Target, the HTH-like domain-containing protein from Turicibacter: MEELRLGKALRELYNQAAQAQDRVIMLYLFGVKHGKMIVEKQLSLSYILCYAQLPESYRSEIEKGIKLGQYVKAIER

Starting nanobody, numbered sequentially along the chain: DVQLVESGGGLVQAGGSLRLSCAASGFTVSDYIMYWGRQAPGKGREWVSGISARRGYTAYASSVKGRFTISRDNAKNTLYLQMNNLKPEDTALYYCVKITYGDDDDDDDDDIEDYWGQGTQVTVSS

Modelled complex:
Amino acid sequence: MEELRLGKALRELYNQAAQAQDRVIMLYLFGVKHGKMIVEKQLSLSYILCYAQLPESYRSEIEKGIKLGQYVKAIER
Amino acid sequence: DVQLVESGGGLVQAGGSLRLSCAASGFTVSDYIMYWGRQAPGKGREWVSGISARRGYTAYASSVKGRFTISRDNAKNTLYLQMNNLKPEDTALYYCVKITYGDDDDDDDDDIEDYWGQGTQVTVSS
Repeated sequence: MEELRLGKALRELYNQAAQAQDRVIMLYLFGVKHGKMIVEKQLSLSYILCYAQLPESYRSEIEKGIKLGQYVKAIER
Repeated sequence: DVQLVESGGGLVQAGGSLRLSCAASGFTVSDYIMYWGRQAPGKGREWVSGISARRGYTAYASSVKGRFTISRDNAKNTLYLQMNNLKPEDTALYYCVKITYGDDDDDDDDDIEDYWGQGTQVTVSS
């Protein structure tokens, strides 16, 4: 299921943050990278967050990243 | 051996309440991500509510938020779904699922494996 794969991707991004201040940025980055698919396929952010083992309250930050992704793209390295 | 047994379903009038139980054996419920799903006749499966491992963060589909509450009782090794203000559109076979979170080891195949109960029927009459 797409939500399971995205939940794993979210957890991996979240864990890559070396400092607490980078964790919110990783939530935004997740929204930028995956927001188009989430919206187009009507995927559940709640399910994605649950699989990522993150609180529902992080939904608002991911939604901000989804909006930001309408204007920017993630740099691939 | 992993086993999940759902119970507590039944026939209830709209506006009523039910509490579903998922008795687990072969593993400790708090060590895994668990969720309730449902399937209405002739429709695909829908994720309803989940609870994360250890910390127990809860999450809900928008269609049930505010009406349903997921919980677990670690002493009884049981997952629950309290369903309030039931509607006819909640009619479905409800099942619990255990997810193996595969990010903790080298084995990637385990991150998508889930174990399913047989389900308990909930029927909501108008």

All structures and outcomes here were predicted by computer, and none was measured in a lab.

## Candidate 1: Ala59Arg

With Ala59Arg in the nanobody's CDR2, predicted binding was much weaker than for the starting design, which served as the baseline. Alanine's methyl group had rested against target Ser46, whereas the arginine variant could not be placed reliably on the target. A long, flexible, charged side chain may have been hard to accommodate here, and the swap was dropped.

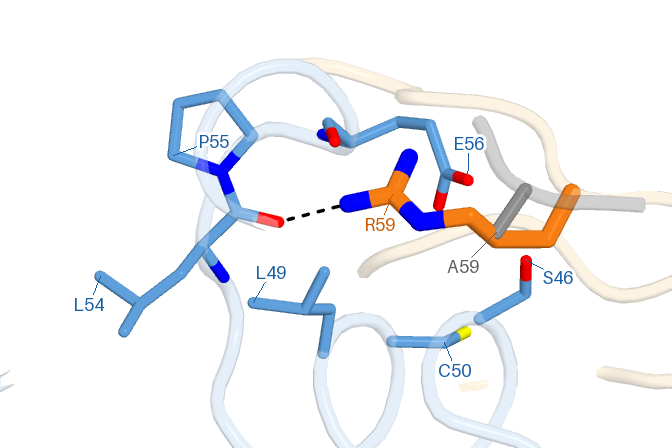
Ala59Arg near target Ser46, Leu49, Cys50, Leu54, Pro55 and Glu56, with the old side chain in gray, the new one in orange and target residues in blue. These views use one predicted model apiece and draw its polar contacts as dashes; a bond that most other predictions lack is treated as absent in the text.

## Candidate 2: Tyr57His

Tyr57His, also in CDR2, made the modelled interaction weaker. The tyrosine had lain across Gln53, Leu54 and Pro55, a loop on the target. Histidine still reached Leu54 and Pro55 but lost Gln53. Its smaller, more polar ring probably covered the loop less well, so the baseline kept its tyrosine.

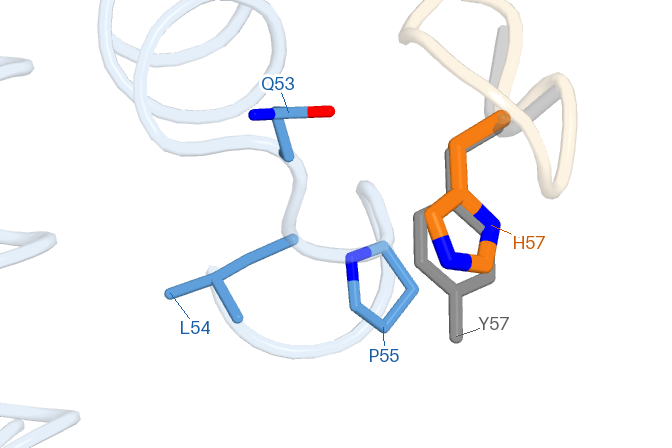
Tyr57His beside target Gln53, Leu54 and Pro55.

## Candidate 3: Ala53Gln

The CDR2 swap Ala53Gln underperformed the baseline in silico. Nanobody Ala53 had used its backbone to hydrogen bond with target Gln53, and after the swap the docking became uncertain. Glutamine offers the same backbone groups, so its larger side chain may have disturbed the close approach that the bond needed. Alanine stayed.

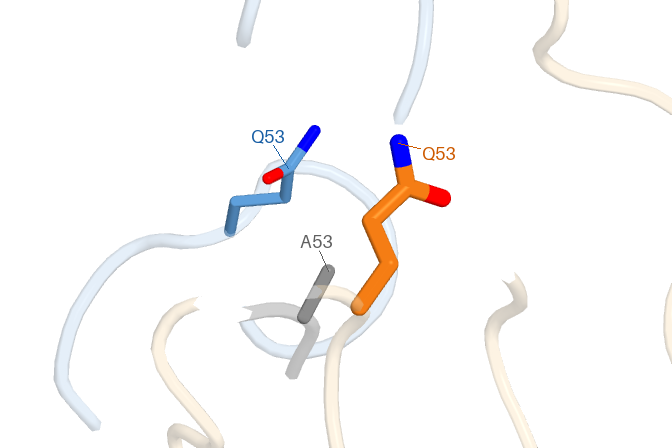
Ala53Gln in the nanobody, shown with the target's Gln53.

## Candidate 4: Gly50Leu/Asp103Thr

Together, Gly50Leu in CDR2 and Asp103Thr in CDR3 were expected to hurt binding severely. Nanobody Gly50 had only grazed target Cys50, and Asp103 had made no consistent contact. The variant gave no trustworthy arrangement of the two chains. Leucine added bulk where there had been no side chain, while threonine removed a charge from an acidic loop, but this candidate alone could not separate the two effects. Neither swap was kept.

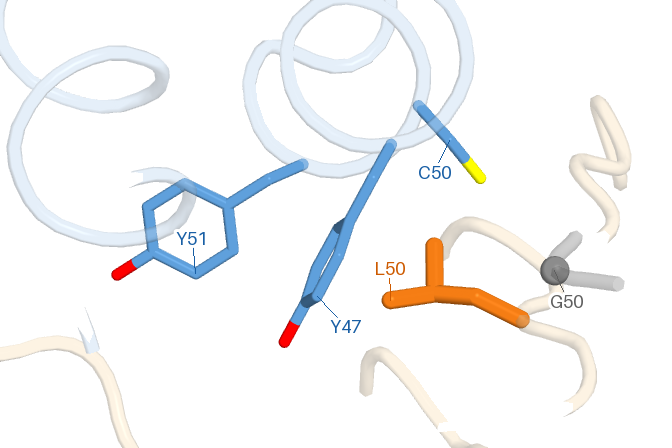
The Gly50Leu swap with target Tyr47, Cys50 and Tyr51.

## Candidate 5: Ile51Phe

Predicted binding fell with Ile51Phe in CDR2. The isoleucine had been in marginal contact with target Cys50, and the phenylalanine variant had no well-defined position on the target. This residue usually points into a nanobody's own core, so a bulky ring could have shifted CDR2 from within. The baseline was unchanged.

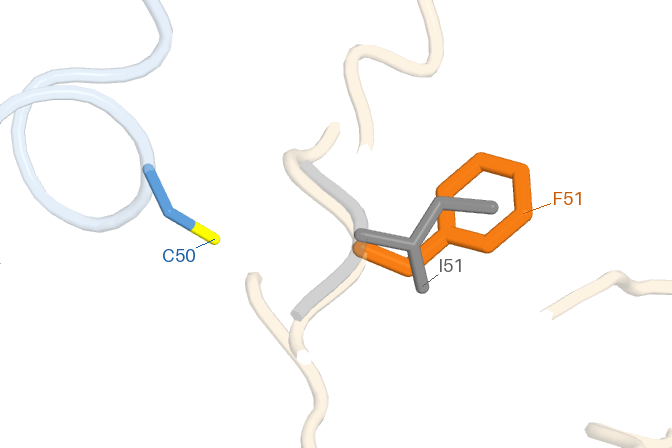
Ile51Phe in the nanobody, near target Cys50.

## Candidate 6: Gly50Leu

On its own, Gly50Leu weakened the modelled interaction. The light contact between glycine and target Cys50 again gave way to an unreliable complex, which suggested that the target helix came too close to leave room for leucine. The loss was smaller than in candidate 4, so Asp103Thr may have added a cost there, although the contacts did not show why. Glycine was retained.

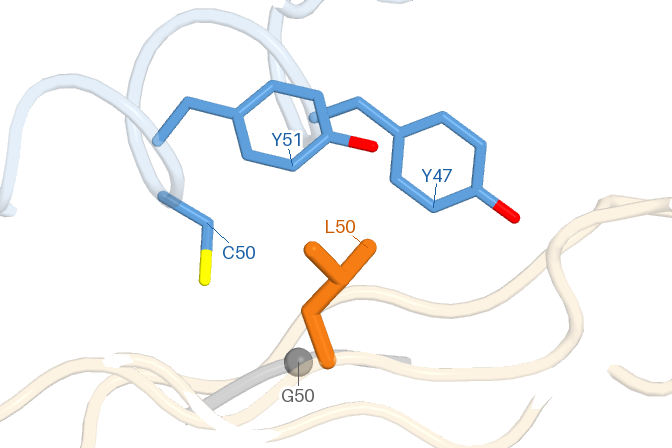
Gly50Leu alongside target Tyr47, Cys50 and Tyr51.

## Candidate 7: Ala59Pro

Ala59Pro underperformed the baseline by a wide margin in silico. Where alanine had touched target Ser46, no dependable contacts could be assigned to proline. Proline lacks a backbone amide hydrogen and restricts the chain's geometry, so it plausibly distorted the strand at the end of CDR2. It was not carried forward.

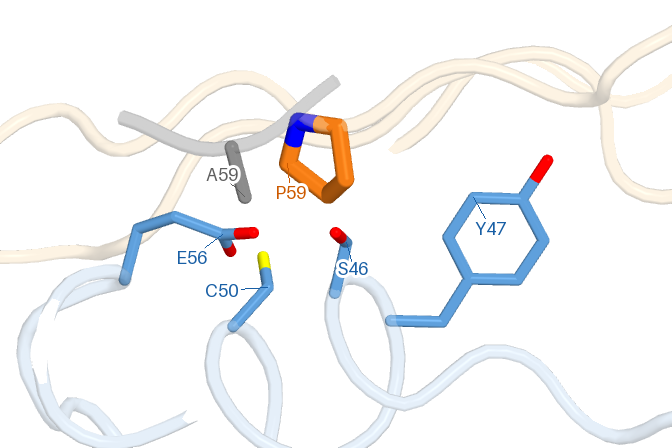
Ala59Pro with target Ser46, Tyr47, Cys50 and Glu56.

## Candidate 8: Tyr57Arg/Ala59Met

The modelled interaction became far weaker with the CDR2 pair Tyr57Arg/Ala59Met. In the baseline, these positions had met the target's Gln53 to Pro55 loop and Ser46, respectively. With two long, flexible side chains in their place, the way the nanobody sat on the target was left in doubt. Losing the tyrosine ring was a plausible cause, given candidate 2, but neither swap was tested alone. Both were discarded.

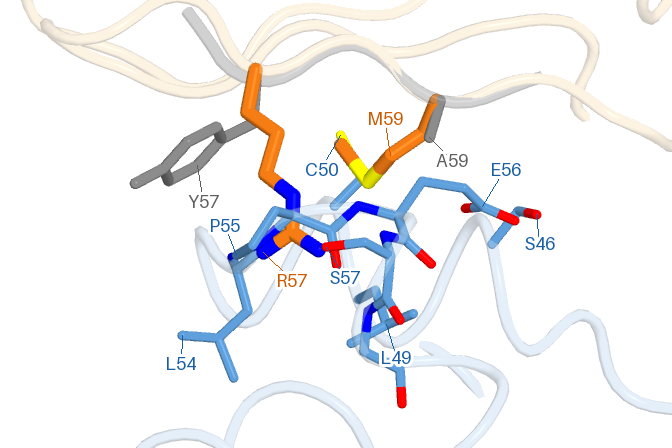
Tyr57Arg/Ala59Met laid onto the earlier design's pose, with target Ser46, Leu49, Cys50 and Leu54 through Tyr58.

## Candidate 9: Ile33Glu

In CDR1, Ile33Glu was expected to hurt binding badly. Isoleucine had pressed against target Tyr51 and Gln53, and the glutamate variant did not settle into a credible complex. A carboxylate is costly to strip of water, and neither of those target residues could offer a positive charge in return, which likely explained the loss. The starting design remained the baseline.

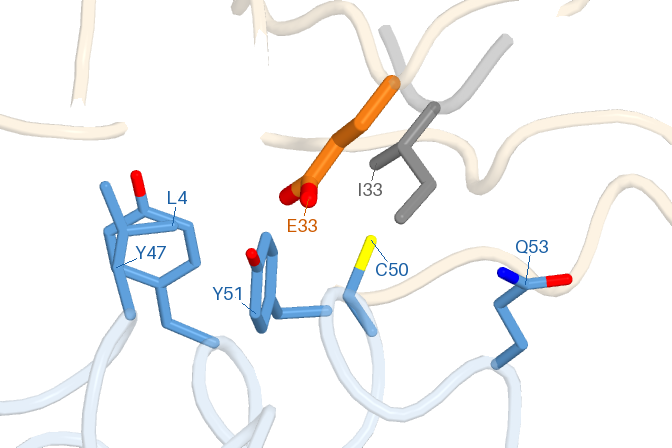
Ile33Glu with target Leu4, Tyr47, Cys50, Tyr51 and Gln53.

## Candidate 10: Ala59His

Ala59His made predicted binding stronger. Alanine had reached only target Ser46. Histidine kept that contact and extended to Leu49, Cys50, Pro55 and Glu56, forming hydrogen bonds with Glu56 and the backbone of Leu54.

The position evidently had room for more than a methyl group, but the arginine result suggested that size and hydrogen bonding ability were not enough. A compact, flat ring with two nitrogens seemed to suit both the shape of the site and its polar partners. This candidate became the baseline.

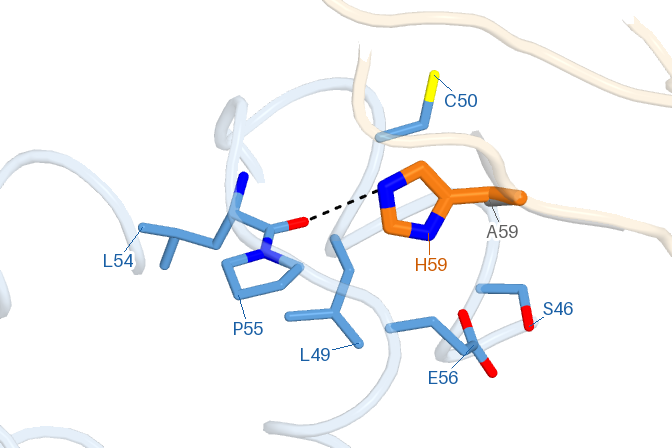
Ala59His among target Ser46, Leu49, Cys50, Leu54, Pro55 and Glu56.

## Candidate 11: Ser52Tyr

Against the new baseline, the CDR2 swap Ser52Tyr sharply weakened the modelled interaction. Serine had sat against target Gln53, and with tyrosine the placement of the nanobody was unresolved. Since the neighboring Ala53 and Tyr57 also met that glutamine, a large ring may have crowded an already occupied spot. Serine stayed.

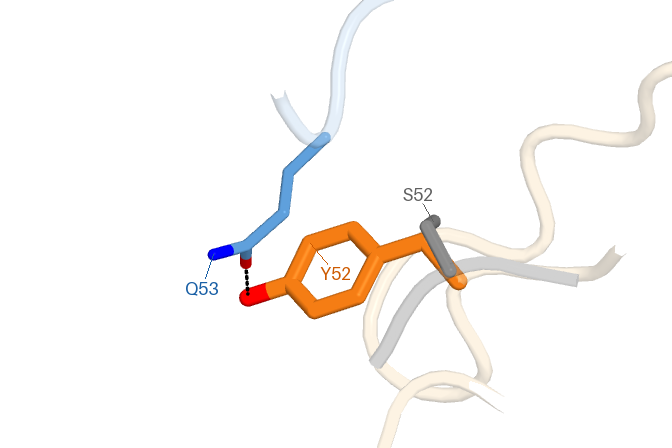
Ser52Tyr next to target Gln53.

## Candidate 12: Asp107Ser

Asp107Ser in CDR3 left predicted binding essentially unchanged. The aspartate had brushed target Lys8, and serine made no lasting contact. Opposite charges can attract, but a glancing encounter at an exposed surface probably contributed little. The baseline kept Asp107.

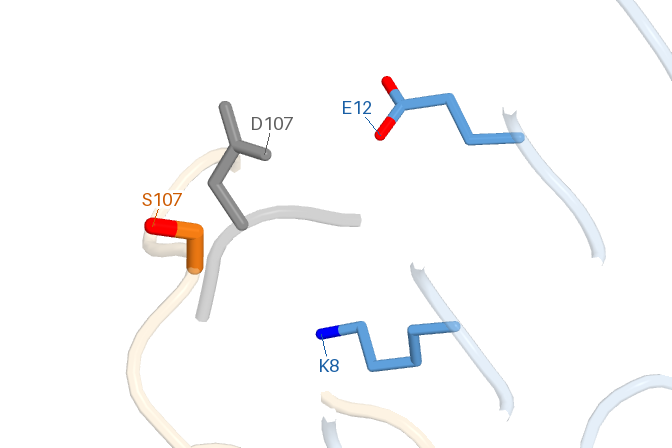
Asp107Ser with target Lys8 and Glu12.

## Candidate 13: Ile112Leu

Another CDR3 swap, Ile112Leu, performed about level with the baseline in silico. Both the old and new side chains leaned on target Leu4. They have the same size and similar hydrophobicity, and this contact appeared indifferent to where the chain branched. The swap was not adopted.

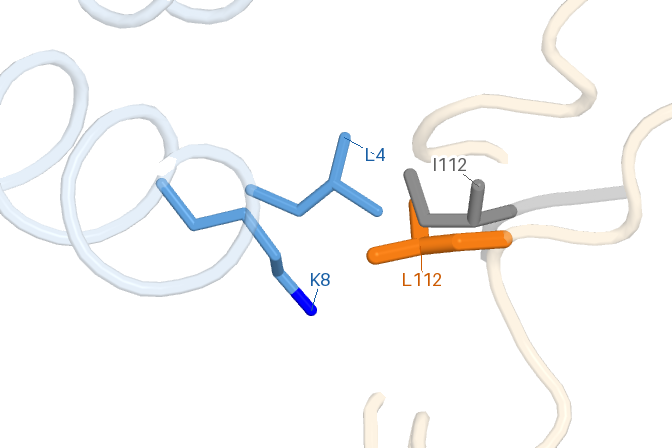
Ile112Leu near target Leu4 and Lys8.

## Candidate 14: Tyr35Met/Asp106Ser

Tyr35Met in CDR1 and Asp106Ser in CDR3 together strengthened the modelled interaction. Tyr35 had made only faint contact with target Tyr47 and Tyr51, whereas methionine nestled against both and against Cys50. Position 106 skimmed target Lys8 before and after the swap. Elsewhere, nanobody Tyr101 gained a hydrogen bond to the backbone of target Tyr51.

A flexible, nonpolar methionine may have followed the helix surface better than a rigid ring could. The contacts made that the likelier explanation, but neither swap was isolated, so the gain belonged to the pair. Both joined Ala59His in the baseline.

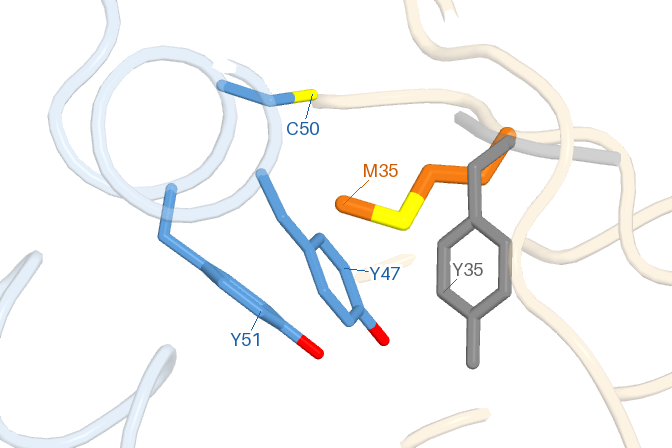
The Tyr35Met swap with target Tyr47, Cys50 and Tyr51.

## Candidate 15: Ser52Met/Ile99Pro

Predicted binding was far weaker with Ser52Met in CDR2 and Ile99Pro in CDR3. Methionine kept serine's contact with target Gln53 and added Leu54, while proline touched target Tyr51 as isoleucine had. Nanobody Tyr101 also gained contact with target Lys8, and nanobody Asp114 formed a hydrogen bond to Tyr51.

However, nanobody Ala53 lost its backbone hydrogen bond to target Gln53, and Tyr57 came away from Gln53 and Leu54. Extra bulk at position 52 may have displaced its neighbors, in line with Ser52Tyr, though proline could also have reshaped CDR3. The new contacts apparently did not make up for those lost, and neither swap was kept.

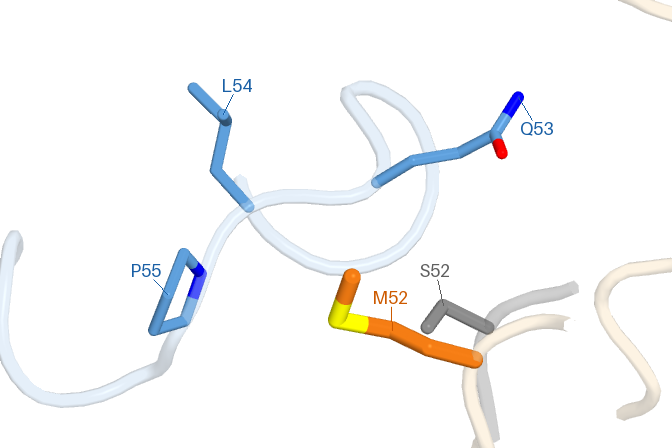
The Ser52Met swap beside target Gln53, Leu54 and Pro55.

## Candidate 16: Ile33Leu

Ile33Leu in CDR1 outperformed the baseline in silico. Leucine preserved isoleucine's contacts with target Tyr51 and Gln53 and also reached Cys50. Moving the branch one carbon farther from the backbone seemingly improved the fit while keeping the nonpolar character that glutamate had removed. The swap was carried forward.

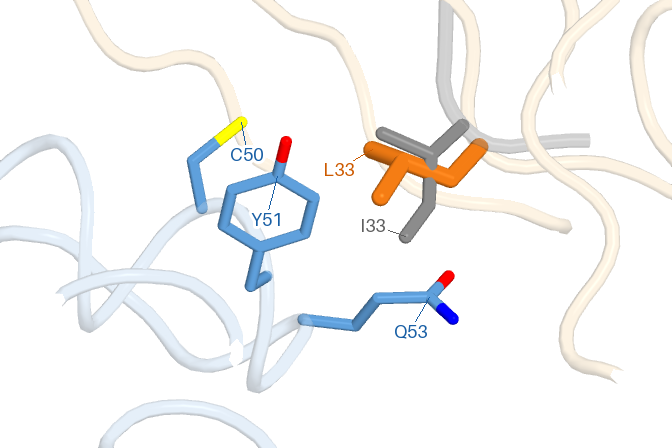
Ile33Leu with target Cys50, Tyr51 and Gln53.

## The final design

The best design overall was Ile33Leu/Tyr35Met/Ala59His/Asp106Ser, with a confidently modelled interface and much stronger predicted binding than the starting nanobody.

Final sequence: DVQLVESGGGLVQAGGSLRLSCAASGFTVSDYLMMWGRQAPGKGREWVSGISARRGYTHYASSVKGRFTISRDNAKNTLYLQMNNLKPEDTALYYCVKITYGDDDSDDDDDIEDYWGQGTQVTVSS

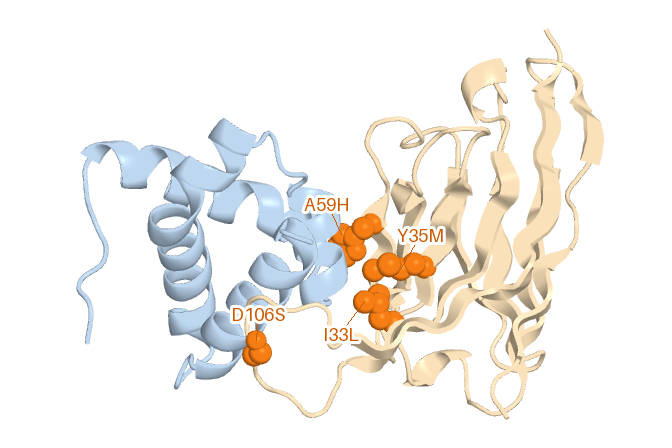
The whole final complex, with the target in pale blue, the nanobody in pale orange and the side chains that differ from the start as orange spheres.

## What this target wants from a binder

The predictions favored nonpolar coverage of the target helix carrying Tyr47, Cys50 and Tyr51. Nanobody Leu33, Met35 and framework Trp47 supplied it, with Tyr101 adding contact with target Tyr51 and a hydrogen bond to its backbone.

Along the target's Gln53 to Glu56 stretch, they favored small residues at nanobody positions 52 and 53, tyrosine at 57 and histidine at 59. In the final model, Ala53 kept its backbone hydrogen bond to target Gln53. His59 touched target Leu49, Cys50 and Glu56 and hydrogen bonded to the Leu54 backbone, while Glu56 formed a salt bridge with the nanobody's framework Lys65.

The contacts near the target's N-terminus looked more forgiving. Either isoleucine or leucine at nanobody position 112 served against target Leu4, and the charge at 107 seemed dispensable. Target Lys8 ended up against Tyr101 and in a backbone hydrogen bond with Ser106.

The predictions argued against a negative charge at nanobody position 33, added bulk at positions 50 through 53, replacing Tyr57, and arginine or proline at 59. Above all, they favored extending contact around target Cys50 while preserving the hold of CDR2 on the Gln53 to Pro55 loop.